The target is a DUF4180 domain-containing protein from Bacteroidota.

Target sequence: MRIETHRIGQAKVAEIQAEGLVLTSVEDGLSLLGDLYYQGFDKIILHEENIAPEFFDLKTKLAGEVLQKFVQYRMPLAVVGDFSKYTSKSLRDFIYECNQGRQVNFVQELSSALKDL

Starting nanobody, numbered sequentially along the chain: QVQLVETGGGLVQPGGSLRLSCTASGFTIILYRMRWVRQAPGKGLEWLSGIIGPIGLITYADSVKGRFTISRDNAKNTLYLQMNSLQPDDTAVYFCAAKPLLIVTSSGTVTGPDYWGQGTQVTVSS

In silico complex, binder last:
């Protein structure tokens, strides 16, 4: 796992880069949050291919538990990937609602995740 | 020299309680992802709980949520696991483990080795 630091104005943004899964459990998600929050990052970017499929199954509660802490600590999260492949209505509604705000966003391109807030 | 030493295991009746301690030397636990893991006889490792870094985010496995409480005393460099309502299937060797923070620097990403204790036996039997 490698972390690319992007500087957008005064903001320090962490992009997670890996060849495999990085977020497979609640502990994984909270470890990234805790480590990067402590180091003064203002936003975290994950790629969909680095996230276990269980995150995108809302019945597992993996997304809910992880994202609740990101909101609590006011750490914006962007997930970069192809979300058109998901057919679950509950997941599509969840992604739509997240994308109406700026705290959790699901976007197709890295450039969208790096837009100034 | 890095060391993790677990204590507080033993024999307990079903429904009983134990408190495990894990004292670290050679590093400061506040800068680590500290966790408890167990291995039941003939089984693989099962992650139980963790306290993550200086901000102290706490997590629990569903199997122990509500019965086990993780805590730490940074002044004593010691991690704790309070185990209540113990049942026979909680019988295992309990390990303390430390995973270093992921450190981001101008030259890249720095990490270190994981550390493990030797384990302490917990036996729940009537």
């Amino acid at each position: 796992m490698r972390i690319e630091t992007h500087r957008i104005g005064q903001a320090k943004v962490a992009e997670i880069q890996a060849e495999g899964l990085v977020l497979t459990s609640v502990e994984d998600g909270l470890s990234l949050l805790g480590d990067l929050y402590y180091q003064g990052f203002d936003k975290i970017i994950l790629h969909e291919e680095n996230i276990a499929p269980e995150f995108f199954d809302l019945k597992t509660k993996l997304a809910g538990e992880v994202l609740q802490k990101f909101v609590q600590y006011r750490m914006p999260l962007a997930v970069v990937g192809d979300f058109s492949k998901y057919t679950s209505k509950s997941l599509r509604d969840f992604i739509y609602e997240c994308n109406q705000g700026r705290q959790v966003n699901f976007v197709q391109e890295l450039s969208s995740a790096l837009k100034d807030l | 020299q890095v060391q993790l030493v677990e204590t507080g295991g033993g024999l307990v009746q079903p429904g009983g309680s134990l408190r495990l301690s894990c004292t670290a030397s050679g590093f400061t636990i506040i800068l680590y992802r500290m966790r408890w893991v167990r291995q039941a006889p003939g089984k693989g490792l099962e992650w139980l709980s963790g306290i993550i870094g200086p901000i102290g985010l706490i997590t629990y496995a569903d199997s122990v949520k509500g019965r086990f409480t993780i805590s730490r005393d940074n002044a004593k460099n010691t991690l704790y696991l309070q185990m209540n309502s113990l049942q026979p299937d909680d019988t295992a060797v309990y390990f303390c483990a430390a995973k270093p923070l992921l450190i981001v620097t101008s030259s890249g990403t720095v990490t270190g080795p994981d550390y493990w204790g030797q384990g302490t036996q917990v036996t729940v039997s009537s």

Every structure and binding outcome here is a prediction from a modeled interface, and none is measured.

## Candidate 1: V104T

V104, in the binder's CDR3, rests against target I3 and F41 and makes a backbone hydrogen bond to Q39. Modeling V104T against the target places it below the baseline, the best design so far, which here is the starting nanobody.

The variant has no reliable bound structure. Threonine has nearly the shape of valine but trades a methyl for a hydroxyl, so the likely cost is a polar group in a nonpolar patch. V104 stays.

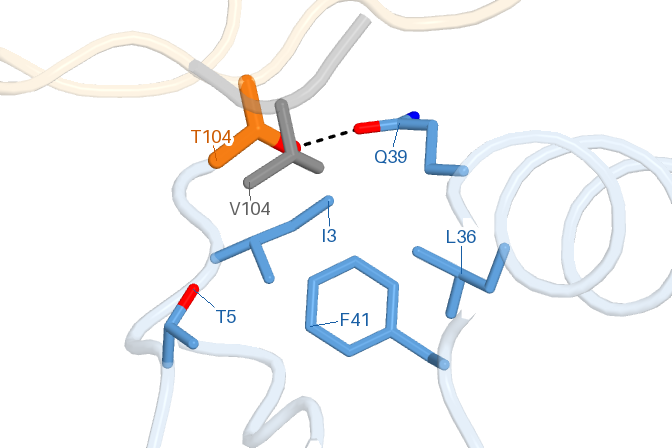
V104T with target I3, T5, L36, Q39 and F41; the old side chain is gray, the new one orange and the target residues blue. These views use one predicted model apiece and draw its polar contacts as dashes; only those that persist from model to model count as bonds in the text.

## Candidate 2: R33Q

R33, in CDR1, touches target S31 and forms a salt bridge with D35. In the R33Q variant, predicted recognition of the target is poorer than in the baseline.

Its placement on the target is uncertain. Glutamine gives up the charge pair, and its flexible amide may not be held where it can offer a useful substitute. The replacement is dropped.

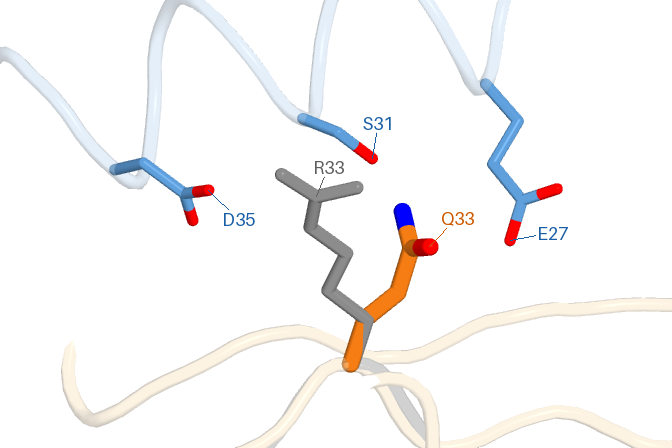
R33Q, overlaid on the baseline's pose, with target E27, S31 and D35.

## Candidate 3: L57Y

L57, in CDR2, lies against the target's helical residues L30, L33 and Y73. With L57Y, predicted binding deteriorates relative to the baseline.

No dependable pose emerges. A rigid ring with a polar tip may be too bulky for a space that accommodates leucine, and L57 is retained.

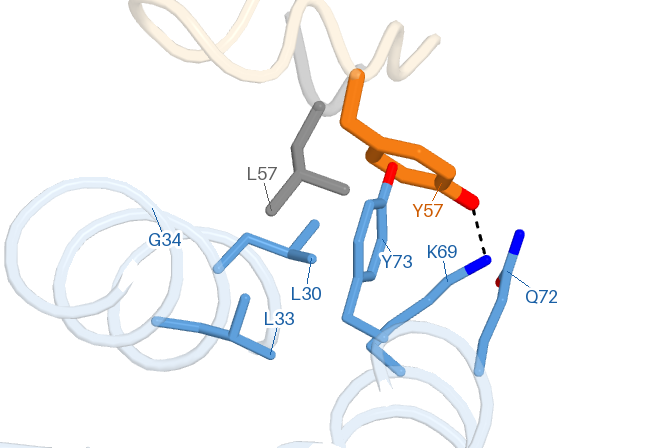
L57Y among target L30, L33, G34, K69, Q72 and Y73.

## Candidate 4: V104I

This replacement adds a carbon to binder V104, beside target I3 and F41. For binding to the target, V104I is predicted to be harmful.

The new contacts cannot be assigned with confidence. Isoleucine preserves the nonpolar character, so the loss suggests that size matters here as well as polarity. The baseline keeps valine.

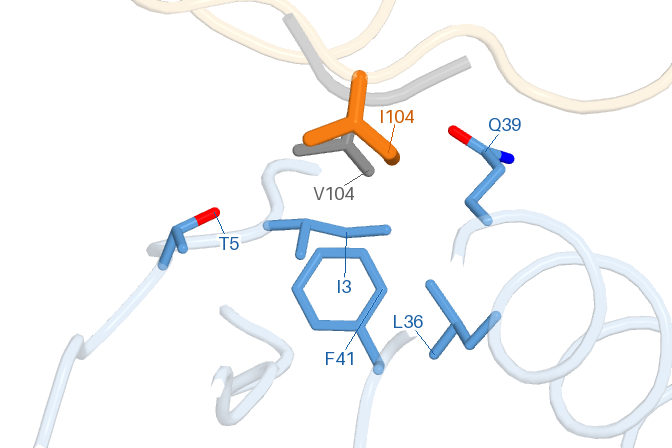
V104I with target I3, T5, L36, Q39 and F41.

## Candidate 5: I55W and L101N

I55, in CDR2, sits against target G34, Y37 and Y73, while L101, in CDR3, touches target D35 and Y38. The prediction for I55W with L101N falls below the baseline.

The bound arrangement is unresolved. Tryptophan could crowd the helix surface, and asparagine could forfeit nonpolar contact with Y38, but their effects cannot be separated. Neither is kept.

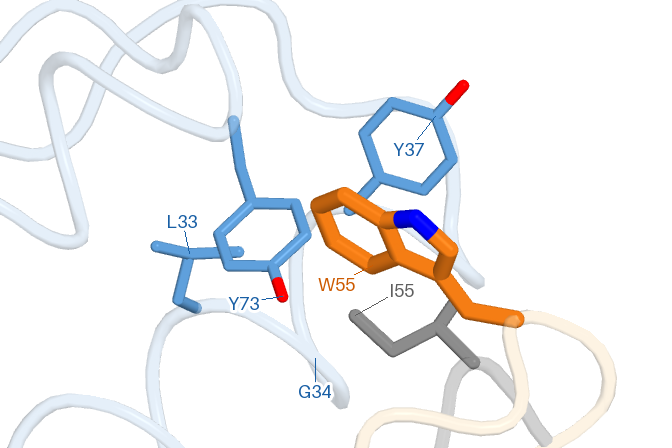
I55W with target L33, G34, Y37 and Y73.

## Candidate 6: R33H

Histidine now replaces binder R33, the residue that touches target S31 and pairs with the charge of D35. In the R33H variant, modeled recognition of the target is improved over the baseline.

H33 keeps the S31 contact and hydrogen bonds to D35. Elsewhere, binder L57 loses contact with target L33, and the salt bridge from framework K65 to target E65 disappears, so the gain comes despite lost charge pairs. A compact ring may present its hydrogen bond more precisely than the flexible arginine or glutamine. R33H joins the baseline.

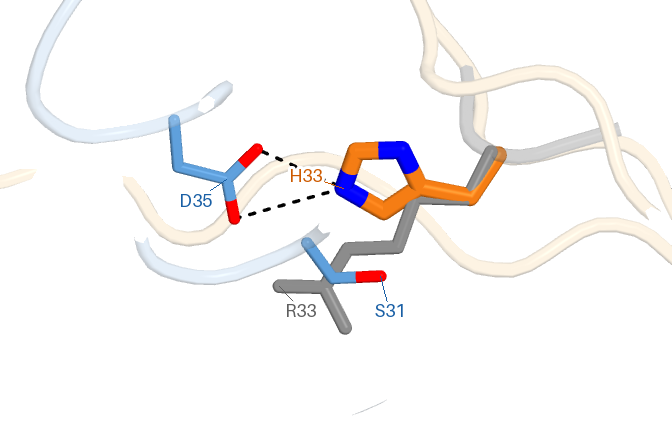
R33H beside target S31 and D35.

## Candidate 7: T109W

T109, in CDR3, hydrogen bonds to the backbone of I3 in a target strand. Relative to the baseline, T109W weakens predicted binding.

W109 lies against target M1 and R2 and bonds to the M1 backbone instead. Contact at the chain's tip, which is often mobile, may be a poor exchange for a bond to the strand. T109 stays.

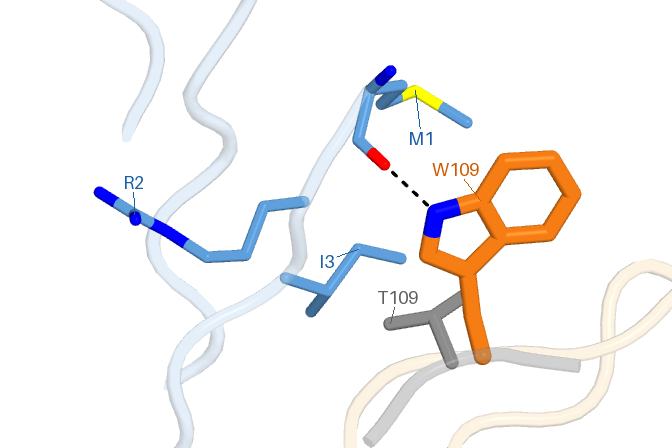
T109W with target M1, R2 and I3.

## Candidate 8: P54I and V104I

P54, in CDR2, touches target Y38, and binder V104 meets target I3, F41 and Q39. Together, P54I and V104I are computed to harm binding.

I54 still touches Y38, and I104 adds target L36 to the contacts valine had. However, binder L101 loses target Y38, and binder L102 loses target I3. The larger side chains may displace their neighbors, although this pair cannot show how much each contributes. Both are set aside.

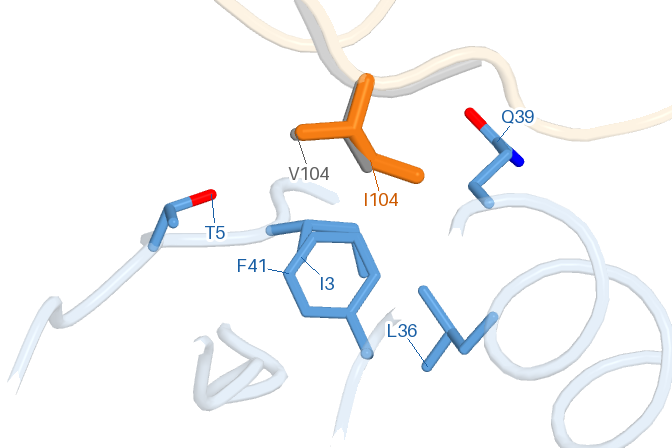
V104I in this candidate, with target I3, T5, L36, Q39 and F41.

## Candidate 9: I55T

Binder I55 covers target G34 and reaches Y37 and Y73. Modeling places I55T far below the baseline.

There is no trustworthy bound pose. Because glycine has no side chain, it can leave a hollow in a helix surface, and threonine is probably too small and polar to fill this one. The baseline is unchanged.

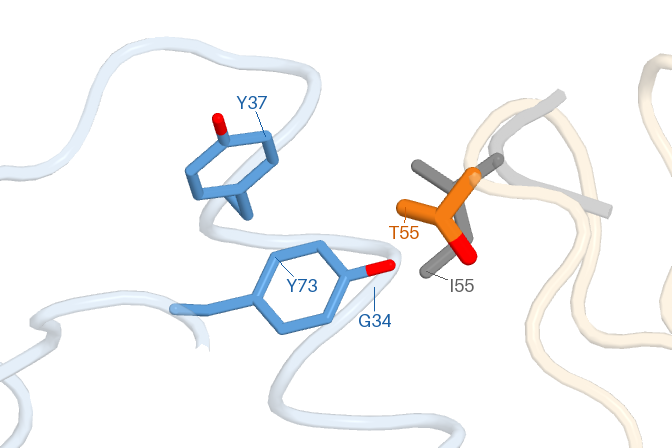
I55T with target G34, Y37 and Y73.

## Candidate 10: R35H and L57Y

R35, in CDR1, forms a salt bridge with target E27, and binder L57 currently touches target L30 and K69. With R35H and L57Y, predicted recognition is far poorer than in the baseline.

The complex cannot be modeled confidently. Histidine is shorter than arginine and mostly neutral, so it probably cannot sustain the salt bridge. L57Y is also unfavorable alone in candidate 3, so the loss cannot be assigned to R35H. Neither carries forward.

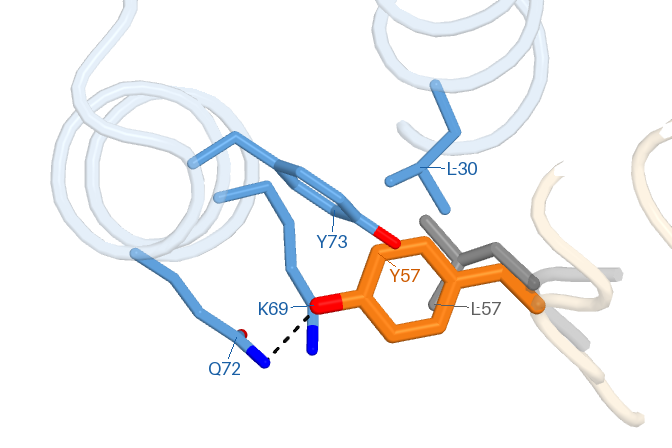
L57Y with target L30, K69, Q72 and Y73.

## Candidate 11: I52T and L101I

I52, in CDR2, touches target L30 and S31, while binder L101 rests on target D35 and Y38. With I52T and L101I, predicted binding improves on the baseline.

T52 retains only L30, and I101 has the same partners as leucine. Nearby, binder L57 regains target L33, and binder T59 picks up target V26. A smaller residue at 52 may let CDR2 settle closer to the helix, but either replacement could be responsible. Both enter the baseline.

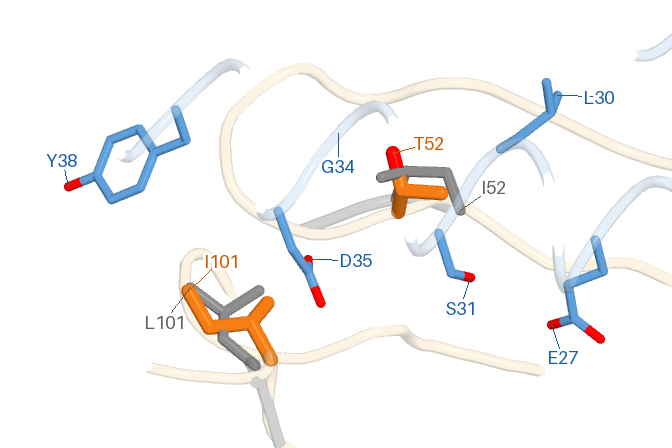
I52T and L101I with target E27, L30, S31, G34, D35 and Y38.

## Candidate 12: T52M

Binder T52 sits against target L30. For binding, T52M is expected to be detrimental.

M52 touches target E27 instead of L30. The longer side chain may have to turn away to find room, which would fit a preference for a short residue here. T52 remains.

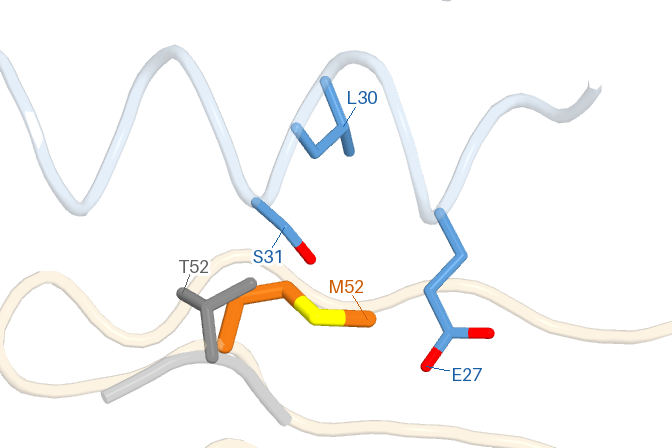
T52M with target E27, L30 and S31.

## Candidate 13: I55L and T109I

Binder I55 contacts target G34, Y37 and Y73, and binder T109 bonds to the backbone of target I3. The calculation puts I55L with T109I below the baseline.

L55 keeps the same partners. I109 lies along target M1, R2 and I3 but has no hydroxyl for the hydrogen bond, and binder L57 loses target L33. The missing bond is a plausible cause, as with T109W, though altered branching at 55 may also matter. The pair is dropped.

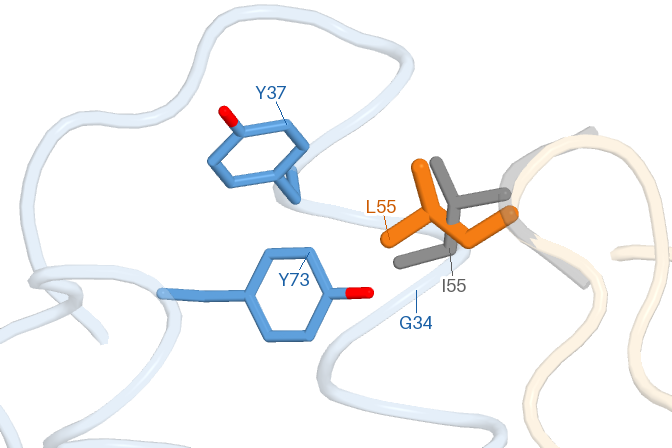
I55L with target G34, Y37 and Y73.

## Candidate 14: L102M

L102, in CDR3, touches target M1 and makes backbone hydrogen bonds to D35 and Q39. In the L102M variant, predicted recognition is about equal to that of the baseline.

M102 preserves these interactions and adds packing against target I3, D35 and L36. The backbone bonds may be what matters most, or the cost of ordering a flexible methionine may offset the extra contact. The baseline keeps L102.

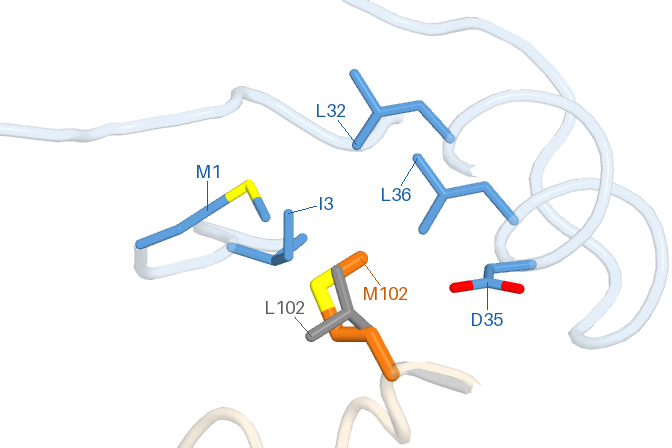
L102M with target M1, I3, L32, D35 and L36.

## Candidate 15: P54I

Binder P54, which leans on target Y38, is now replaced alone. With P54I, computed binding declines relative to the baseline.

I54 still meets Y38, but binder I101 no longer does, echoing candidate 8. Isoleucine may interfere with how the loops share this tyrosine, or proline's rigidity may help shape CDR2. P54 stays.

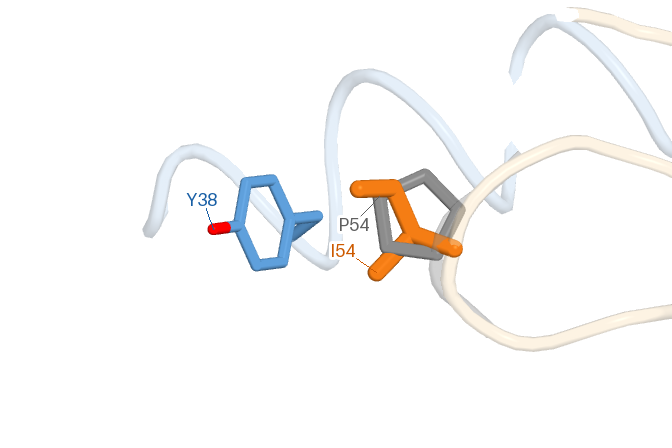
P54I beside target Y38.

## Candidate 16: D114W

D114, in CDR3, has no persistent contact with the target. For binding, D114W is predicted to be beneficial.

W114 makes no lasting contact either, although binder L31, in CDR1, now touches target Y38. An indirect effect on loop conformation is possible, but the contacts at 114 do not explain the gain. D114W joins the baseline.

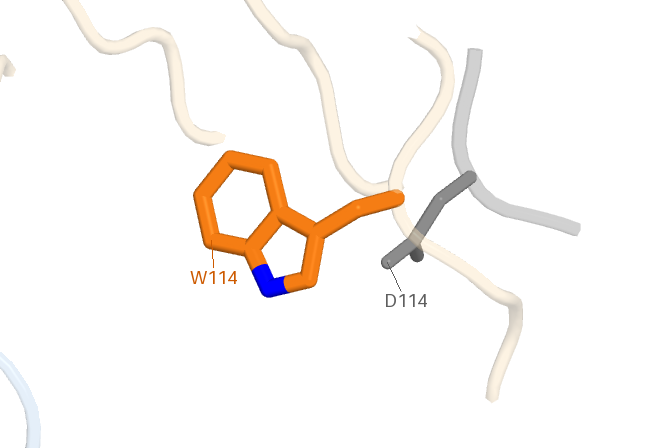
D114W, with no target residue close enough to be drawn.

## Candidate 17: I55F

Binder I55 again starts against target G34, Y37 and Y73. Modeling I55F places it below the baseline.

F55 keeps G34 and Y37 but exchanges Y73 for target Y38. The flat ring seems to fit this hollow less well than a branched aliphatic side chain, and I55 is retained.

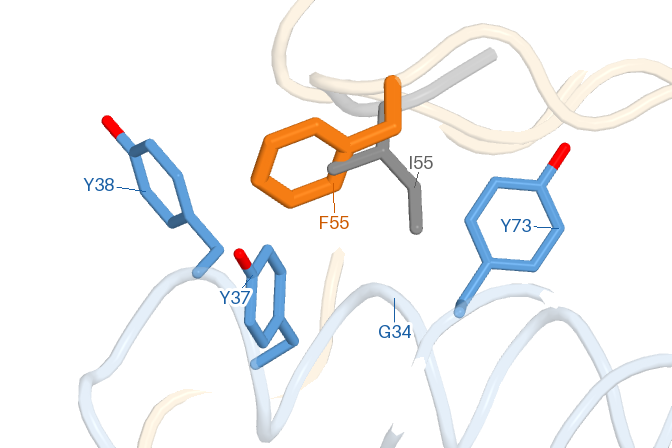
I55F with target G34, Y37, Y38 and Y73.

## What the predictions favor

The best design carries R33H, I52T, L101I and D114W. Its modeled interface is confident, and its predicted binding is far better than that of the starting nanobody.

Final sequence: QVQLVETGGGLVQPGGSLRLSCTASGFTIILYHMRWVRQAPGKGLEWLSGITGPIGLITYADSVKGRFTISRDNAKNTLYLQMNSLQPDDTAVYFCAAKPILIVTSSGTVTGPWYWGQGTQVTVSS

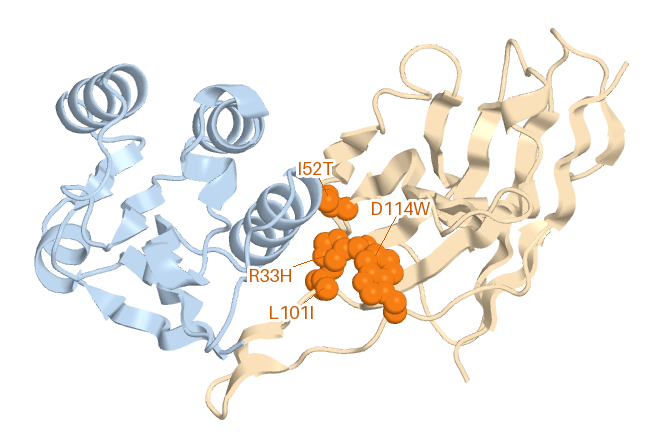
The final complex, with the target pale blue, the binder pale orange and the side chains from R33H, I52T, L101I and D114W as orange spheres.

Along the target helix from V26 to Y38, the predictions favor modestly sized, mostly nonpolar CDR2 side chains. Binder I55 covers target G34, binder L57 meets target L30 and L33, and binder P54 rests on target Y38. The short T52 and T59 add packing at target L30, while binder L31 and I101 also meet Y38. The benefit of T52 and I101 over the starting residues is seen only as a pair.

The target's polar groups call for well-placed partners. Target D35 favors histidine at binder position 33 over arginine or glutamine, and target E27 is held by binder R35 and framework W47. In CDR3, the models favor leucine or methionine at 102 and valine at 104, with their backbone hydrogen bonds intact, and threonine at 109 to bond to the target strand. Away from direct contact, tryptophan is preferred to aspartate at 114.

The predictions argue against aromatic residues at binder positions 55 and 57, threonine at 55 or 104, extra bulk at 52, 54 or 104, and trading the hydrogen bond from 109 to target I3 for more packing. On this target, touching more residues does not by itself improve predicted binding, and the favored side chains tend to be those that fit while leaving room for their neighbors.